# Mutating a minibinder against ribosomal protein bS6

The binder covered a broad surface of bS6, a small ribosomal subunit protein, here from Spirochaetota. At its center were β-strands mixing hydrophobic and charged side chains, bordered by loops and helices.

Target sequence: MSVIVKILSAARPSAVRQKFQREEVDVTNYELIVILRINDSLESNKEKARSILQKYGVTFNSEDHWGTRRLAYMIDGEKDGCYLNWNIQAPPDAVQKVITEYRLNGDILRYLFVKVKKKKVA

Starting binder, 94 residues: QSAEEVIESFLKQALKSVDISALIKKYLRAKEKGDVDKEIFKKEVRIKMKRLKKSKKAGAAEQYILLKIFLSMLEYDDDDVEIIIDDDFDLKLQ

Structure prediction before any mutation:
């Protein structure tokens, strides 16, 4: 069994779903990575991806647009993709709503949300 | 062509870096022994991620993603780790 499978298995703890009692005011920090198809609609698809997040109350700590990058392997016939790397704060349930809309967009090749720590205050 | 095969191919490419693969294996071995100093691994992971963010080489962004997942595992207890990847992700590839 590869190291990759061990990492992915550790990422699905069942107990995490019932985590906090004060979820109404709690936001979760994520690093969101989105890979967009490179086509004539690229700039509008960047804005659409951002707008969907904002629609569900997601706020941005930072936006880092990496631009065109060579993919490690071909995705849907594409050798390159446009990477968006956004650090965000998401209220409860926002991520699932965003995912529902991202899945409807054929120009979003991949997405990944990774929970991250809030910035430390020195 | 199954979604699992595409995901595995993506991750295998990201692990082609001998240095990254060695780092992850070293961490897993230390964790099995119950003698892991996570701060050493966090520091090295952050340095590698910073380099990969600037790199235009094929696979660099995917290696960044793998290290980000690894960093999440280092920063949180197993119960607090949360990674959400689109299961439908590979259906769009076909």
């Amino acid at each position: 069994m590869s190291v990759i499978v061990k990492i992915l298995s550790a990422a699905r703890p069942s107990a995490v779903r019932q985590k906090f009692q004060r979820e109404e005011v709690d936001v979760t920090n994520y690093e969101l990575i989105v890979i967009l198809r490179i086509n004539d609609s690229l700039e509008s698809n960047k804005e659409k991806a951002r707008s969907i997040l904002q629609k569900y109350g997601v706020t941005f700590n930072s936006e880092d647009h990496w631009g065109t990058r060579r993919l490690a392997y071909m995705i849907d016939g594409e050798k390159d993709g446009c990477y968006l790397n956004w650090n965000i704060q998401a209220p409860p349930d926002a991520v699932q709503k965003v995912i529902t809309e991202y899945r409807l967009n054929g120009d979003i090749l991949r997405y990944l949300f990774v929970k991250v720590k809030k910035k430390k205050v020195a | 062509q199954s979604a699992e095969e595409v995901i595995e191919s993506f991750l295998k490419q990201a692990l082609k870096s001998v240095d990254i693969s060695a780092l992850i294996k070293k961490y897993l071995r230390a964790k099995e022994k119950g003698d892991v100093d996570k701060e050493i691994f966090k520091k090295e992971v952050r340095i590698k991620m910073k380099r990969l963010k600037k790199s235009k080489k094929a696979g660099a962004a995917e290696q960044y993603i793998l290290l980000k997942i690894f960093l999440s595992m280092l920063e949180y207890d197993d119960d607090d780790v949360e990674i959400i990847i689109d299961d439908d992700f590979d259906l769009k590839l076909q």

All structures and binding outcomes here were predicted from modeled complexes, and none was measured. Each trial mutated the working design, meaning the best binder so far. Residues belong to the binder unless marked as the target's.

## Trial 1: V81G/E82M/F89I

Loop residue V81 grazed target P13, and F89, in a later loop, rested on target R110. E82, in the binder's strand, hydrogen-bonded to target Y30 and paired its backbone with target K115.

Predicted binding after V81G/E82M/F89I was weaker, so the starting design stayed. No reliable pose emerged, leaving the cause unclear.

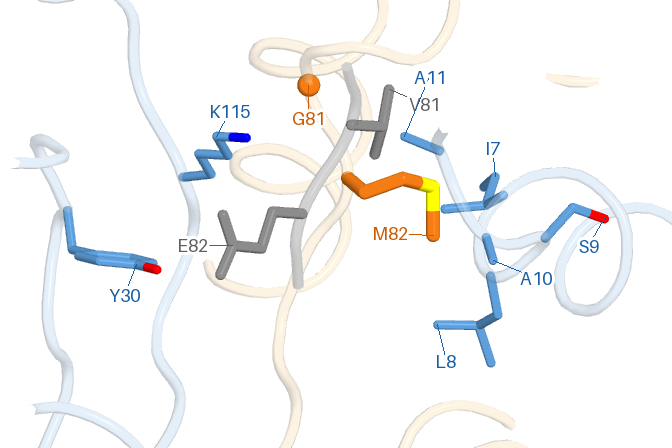
E82M and V81G near target Y30 and K115, with old side chains gray, new ones orange and target residues blue. Each close-up shows one of several predicted models, with close polar atoms joined by dashes; only those that persist from model to model count as bonds in the text.

## Trial 2: F10M/E82P/F89Y

F10, in the first helix, brushed target Y73 and R110. E82 held target Y30 and K115, and F89 lay against target R110.

According to the model, these mutations decreased binding, and they were dropped. The binder shifted, and M10 engaged target Y73. P82 kept the backbone pairing but lost target Y30, while Y89 found no stable partner. Those losses may have outweighed the gain.

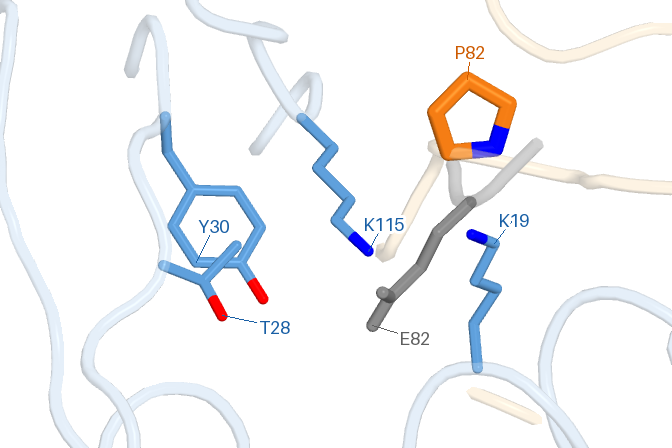
E82P beside target T28, Y30 and K115.

## Trial 3: K53R/I85F

K53, in the third helix, formed a salt bridge with target D64, lay on target W66 and made a backbone hydrogen bond to target R69. Strand residue I85 touched target L112.

For this variant, the interface was predicted to bind better, and it became the working design. Both residues kept their partners, although R53 came near the like charge of target R69. In the shifted pose, Y64 hydrogen-bonded to target N85, while I7 and I84 reached target V5 and V95, respectively. Arginine's flat, charged tip suits an acid beside an aromatic ring, but either mutation could have driven the gain.

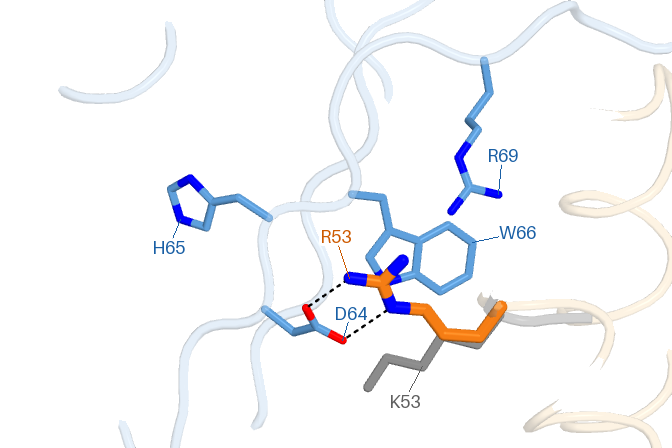
K53R with target D64, W66 and R69.

## Trial 4: R53E/Y76I

R53 paired with target D64. Loop residue Y76 lay along target K115, V116 and K117, hydrogen-bonding to the backbone of the last two.

Binding after R53E/Y76I was computed to be weaker, and neither was kept. E53 lost the salt bridge, and I76 lost the hydrogen bonds and target K117. Putting an acid near target D64 was probably unfavorable.

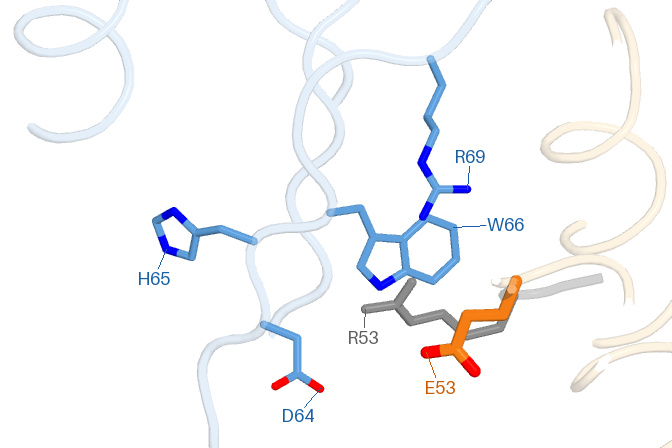
R53E with target D64, W66 and R69.

## Trial 5: L52E/D80T

L52, in the third helix, only skimmed target R69, as loop residue D80 did target K115.

The model indicated decreased binding, so the working design stood. E52 had no lasting contact, and T80 remained marginal. The binder moved, parting I84 from the side chain of target F113, but the mutated residues' own contacts explained little.

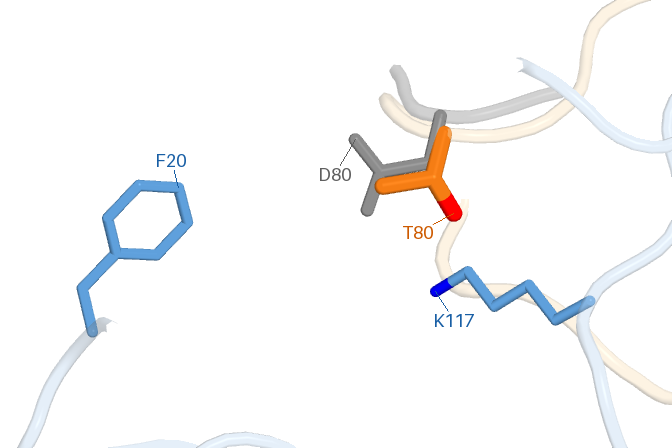
D80T near target F20 and K117.

## Trial 6: F85L/K92I

F85 sat against target L112, and K92, in the terminal loop, against target Y73.

This variant was predicted to bind about as well and was not adopted. L85 still met target L112, while I92 hardly reached target Y73. Position 85 apparently did not need an aromatic ring.

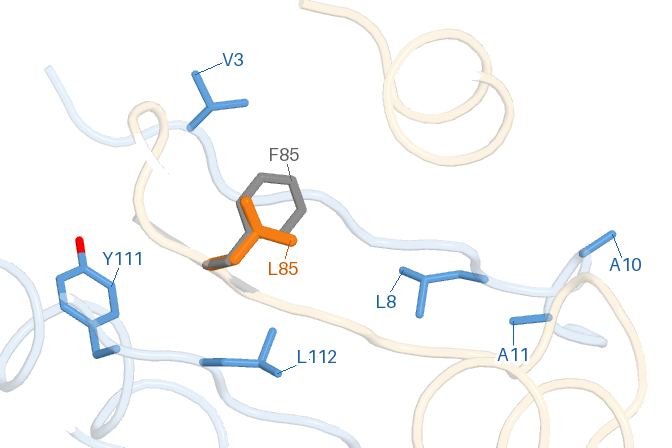
F85L near target Y111 and L112.

## Trial 7: I83F/F89L/K92R

Strand residue I83 touched target V114. F89 rested on target R110 with a backbone hydrogen bond, and K92 met target Y73.

Predicted binding after these mutations was weaker, and they were discarded. F83 kept its partner, but L89 only grazed target R110 and R92 came away. A looser terminal loop may have been responsible.

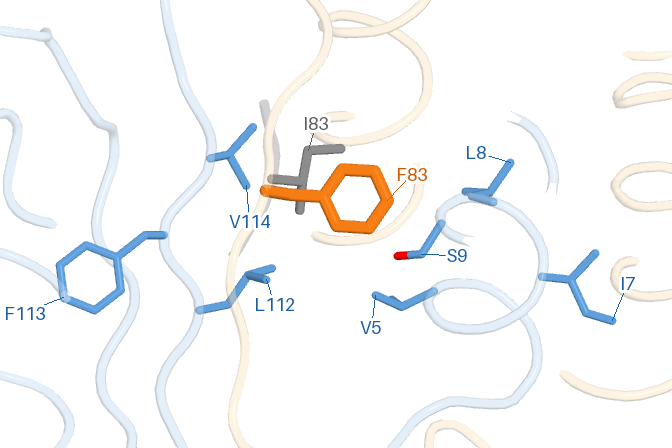
I83F near target L112, F113 and V114.

## Trial 8: D80T/I84P/K92F

I84 touched target V95 and F113, pairing backbones with the latter. D80 brushed target K115, and K92 lay on target Y73.

In the model, this combination decreased binding and was rejected. None of the new residues held a contact, and neighboring E82 lost its backbone pairing. Proline lacks an amide hydrogen, so P84 plausibly disrupted the pairing of binder and target strands.

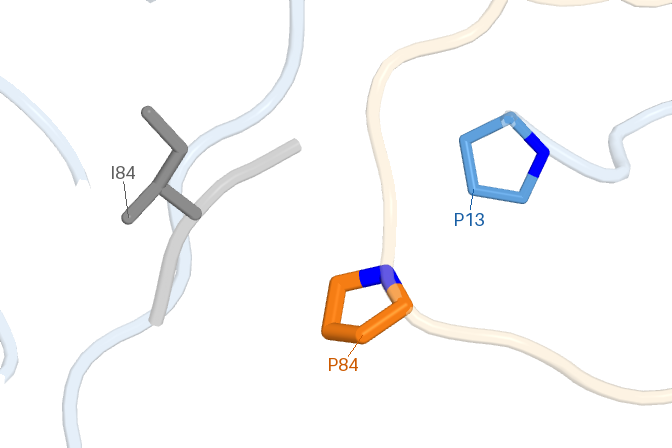
I84P and target P13, with the old binder laid onto the new pose.

## Trial 9: R53F/E62L/F89Y

R53 bridged to target D64, and F89 lay on target R110. E62, in the fourth helix, touched target A72 and hydrogen-bonded to its backbone.

For this variant, the interface was predicted to bind far worse, and the working design remained. There was no trustworthy pose to inspect, though phenylalanine could not have supplied the salt bridge at position 53.

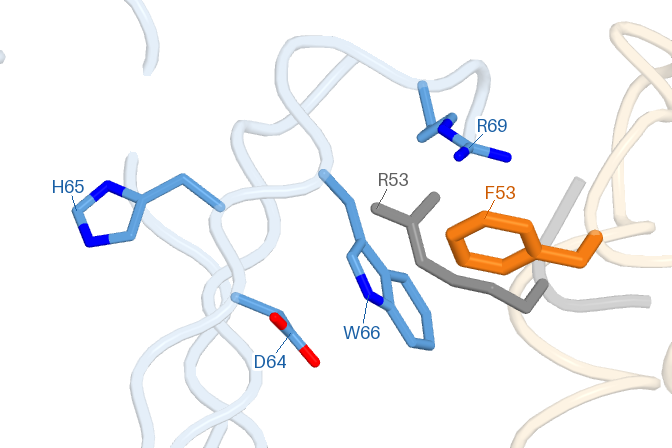
R53F with target D64, W66 and R69.

## Trial 10: A58P/Y76F

Loop residue A58 touched target R70, while Y76 lay along target K115 through K117, with hydrogen bonds to the backbone there.

Predicted binding after A58P/Y76F was stronger, and both were carried forward. P58 stayed on target R70. F76 kept all three partners without the hydrogen bonds, and E75 reached target K117. The hydroxyl therefore seemed dispensable, and proline may have stiffened its loop, but the effects were not separated.

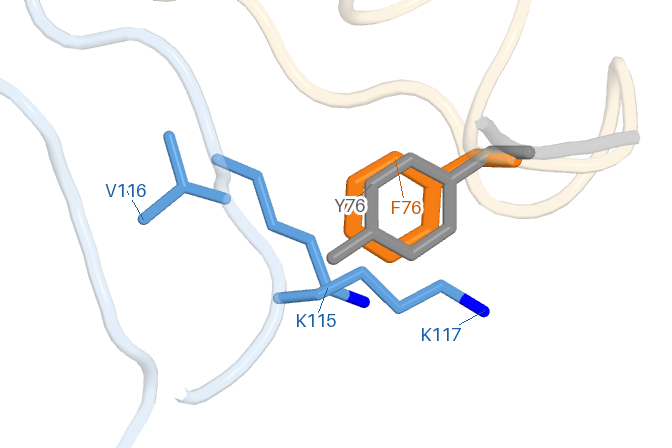
Y76F against target K115, V116 and K117.

## Trial 11: K56L/E62H/K68L

Loop residue K56 lay against the like-charged target R69, and E62 hydrogen-bonded to target A72. K68, in the fourth helix, touched target V114 and formed a salt bridge with target E31.

According to the model, these mutations increased binding, giving a new working design. All three kept their packing partners, despite losing that hydrogen bond and salt bridge, and D80 gained a backbone hydrogen bond to target K115. L56 may have relieved repulsion, and L68 may have suited the nonpolar target V114, though neither was tested alone.

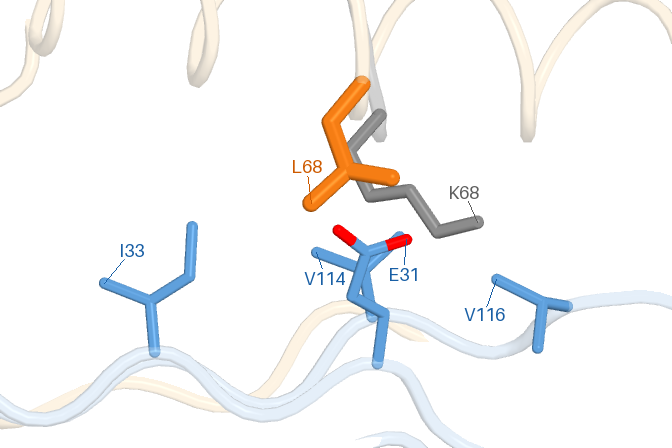
K68L among target E31, I33, V114 and V116.

## Trial 12: D79E/D87P

Of these loop residues, D79 grazed target K6, and D87 formed a salt bridge with target R103.

The variant was predicted to bind no differently and was set aside. E79 had no stable partner, and P87 only brushed target S2. New contacts in the shifted pose, F85 with target V5 and Q94 with target Y73, perhaps offset the lost bridge.

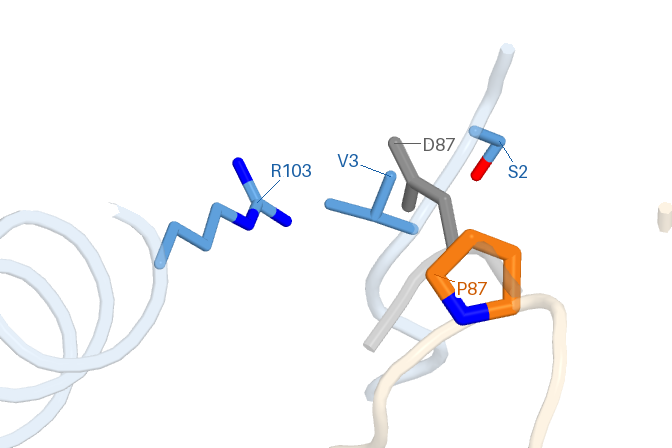
D87P near target S2, V3 and R103.

## Trial 13: V6I/D86N

V6, in the first helix, had no lasting target contact. D86, just beyond the strand, rested on target Y111.

Predicted binding after V6I/D86N was about the same, so neither was kept. I6 remained unengaged, while N86 hydrogen-bonded to the backbone of target L109 and Y111. Such bonds may merely have replaced bonds to water.

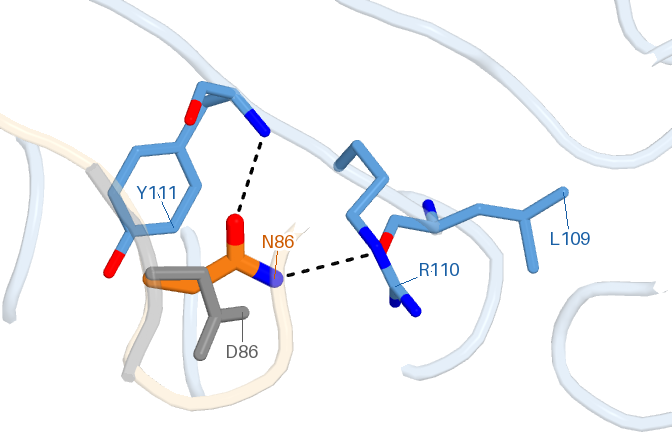
D86N beside target L109, R110 and Y111.

## Trial 14: R53V/F76W

R53 engaged target D64, W66 and R69, and F76 covered target K115 through K117.

The model showed decreased binding, and the pair was dropped. W76 kept the same partners, but V53 lost the salt bridge, and L56 left target R69 as the binder shifted. This again suggested that position 53 needed a positive charge, although tryptophan's bulk may also have mattered.

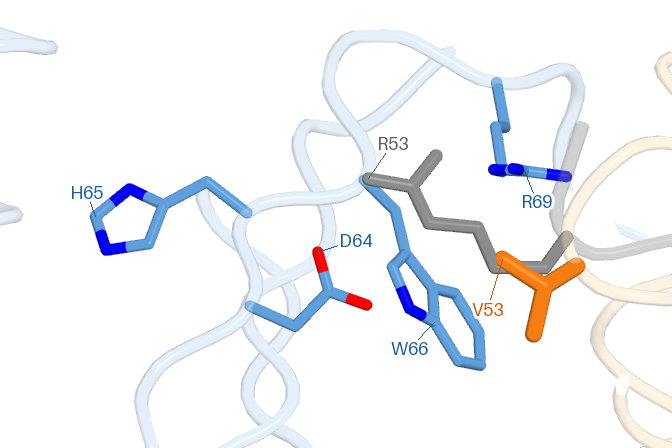
R53V with target D64, W66 and R69.

## Trial 15: E8L/D86N

E8, in the first helix, had no consistent partner, and D86 touched target Y111.

For this variant, the predicted interface bound about equally, and the working design stood. L8 made no steady contact. N86 again bonded to the target backbone, but Y64 left target I33 and D87 lost its salt bridge, so gains and losses may have canceled.

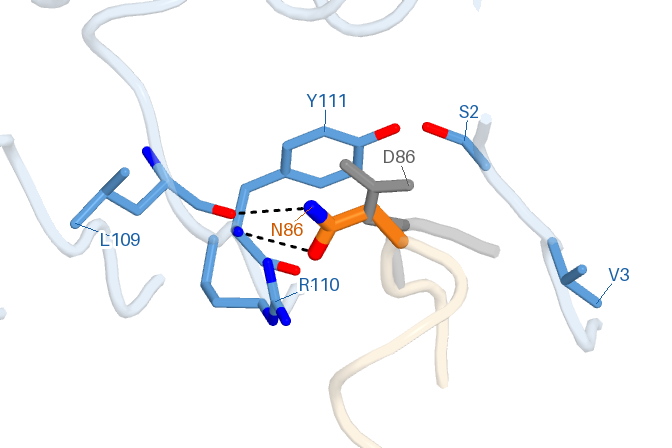
D86N near target L109, R110 and Y111.

## Trial 16: D86N/F89W

D86 lay on target Y111, and F89 on target R110.

Predicted binding after D86N/F89W was essentially unchanged, and the pair was not adopted. N86 bonded to the backbone of target Y111, and W89 spread across target I35, Y73 and R110 through L112. D88 gained a salt bridge to target R110 as D87 lost its own. The contacts did not explain why wider coverage brought no benefit.

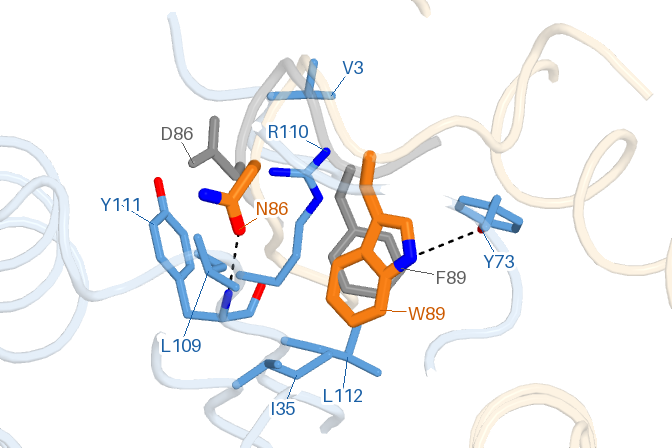
F89W and D86N among target I35, Y73, R110, Y111 and L112.

## Trial 17: A61L/D86Y

A61, in the fourth helix, nestled against target W66 and Y83, while D86 touched target Y111.

According to the model, these mutations decreased binding, and they were discarded. L61 kept its partners and Y86 reached target R103, but the binder shifted, breaking the D87 salt bridge and the hydrogen bond from Y64 to target N85. Either larger side chain could have displaced it.

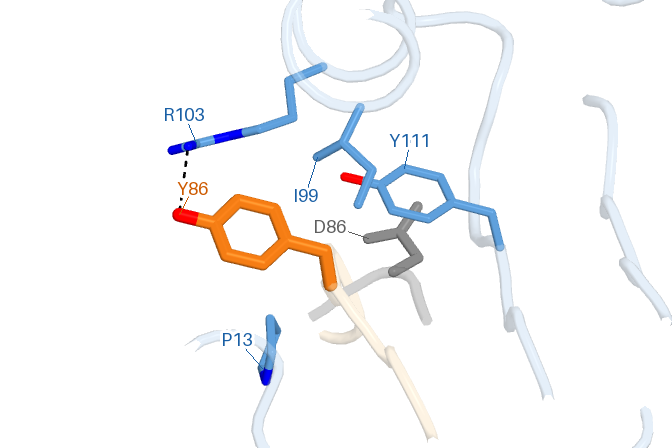
D86Y near target I99, R103 and Y111, with the old binder laid onto the new pose.

## Trial 18: A61L/M73I

A61 sat against target W66 and Y83, and M73, in the same helix, touched target V3.

This variant was predicted to bind worse and was not kept. L61 additionally reached target R69, I73 lost its contact, and Y64 again let go of target N85. That repeated loss suggested that leucine crowded a space suited to alanine.

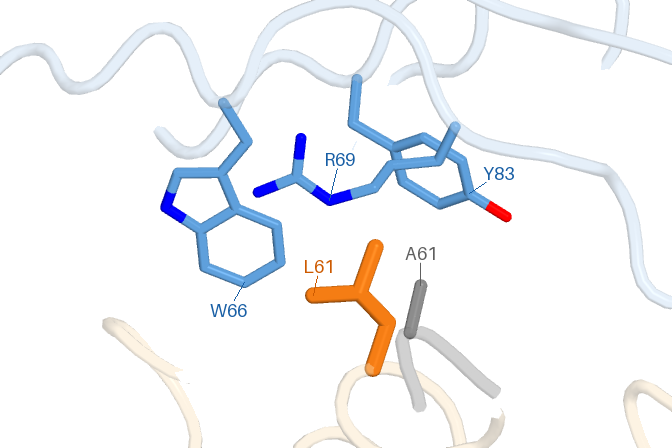
A61L against target W66, R69 and Y83.

## The final design

The best design, from trial 11, carried K53R/K56L/A58P/E62H/K68L/Y76F/I85F. It was predicted to bind far better than the start, with a confidently modeled interface.

Final sequence: QSAEEVIESFLKQALKSVDISALIKKYLRAKEKGDVDKEIFKKEVRIKMKRLRKSLKPGAAHQYILLLIFLSMLEFDDDDVEIIFDDDFDLKLQ

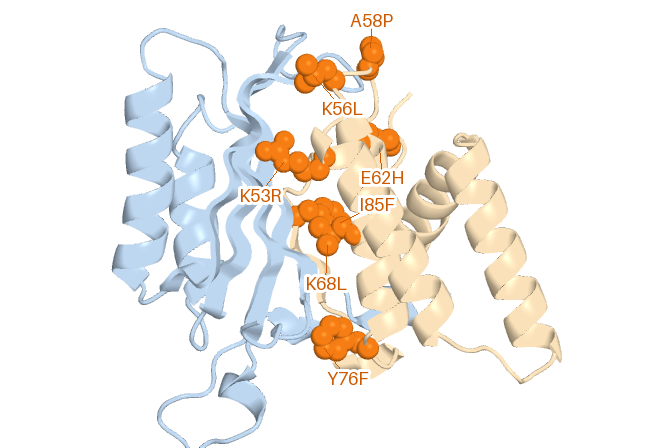
The final complex, with the target pale blue, the binder pale orange and side chains differing from the start as orange spheres.

## What this target wants

The predictions favor a binder strand whose backbone pairs with target F113 and K115 through I84 and E82, with a hydrophobic residue at 85 against target L112. Alongside it, the fourth helix places a small A61 against target W66 and Y83, Y64 within hydrogen-bonding reach of target E31 and N85, and nonpolar I65 and L68 over target I33, L112 and V114.

At the edges, they favor arginine at 53 facing target D64, an uncharged residue at 56 beside target R69, phenylalanine at 76 along target K115 through K117, and phenylalanine or tryptophan at 89 on target R110.

They disfavor losing the positive charge at 53, proline at strand positions 82 or 84, and leucine at 61. Extra contacts around 86 brought no predicted gain. Because mutations always came in groups, each of these preferences remains an inference.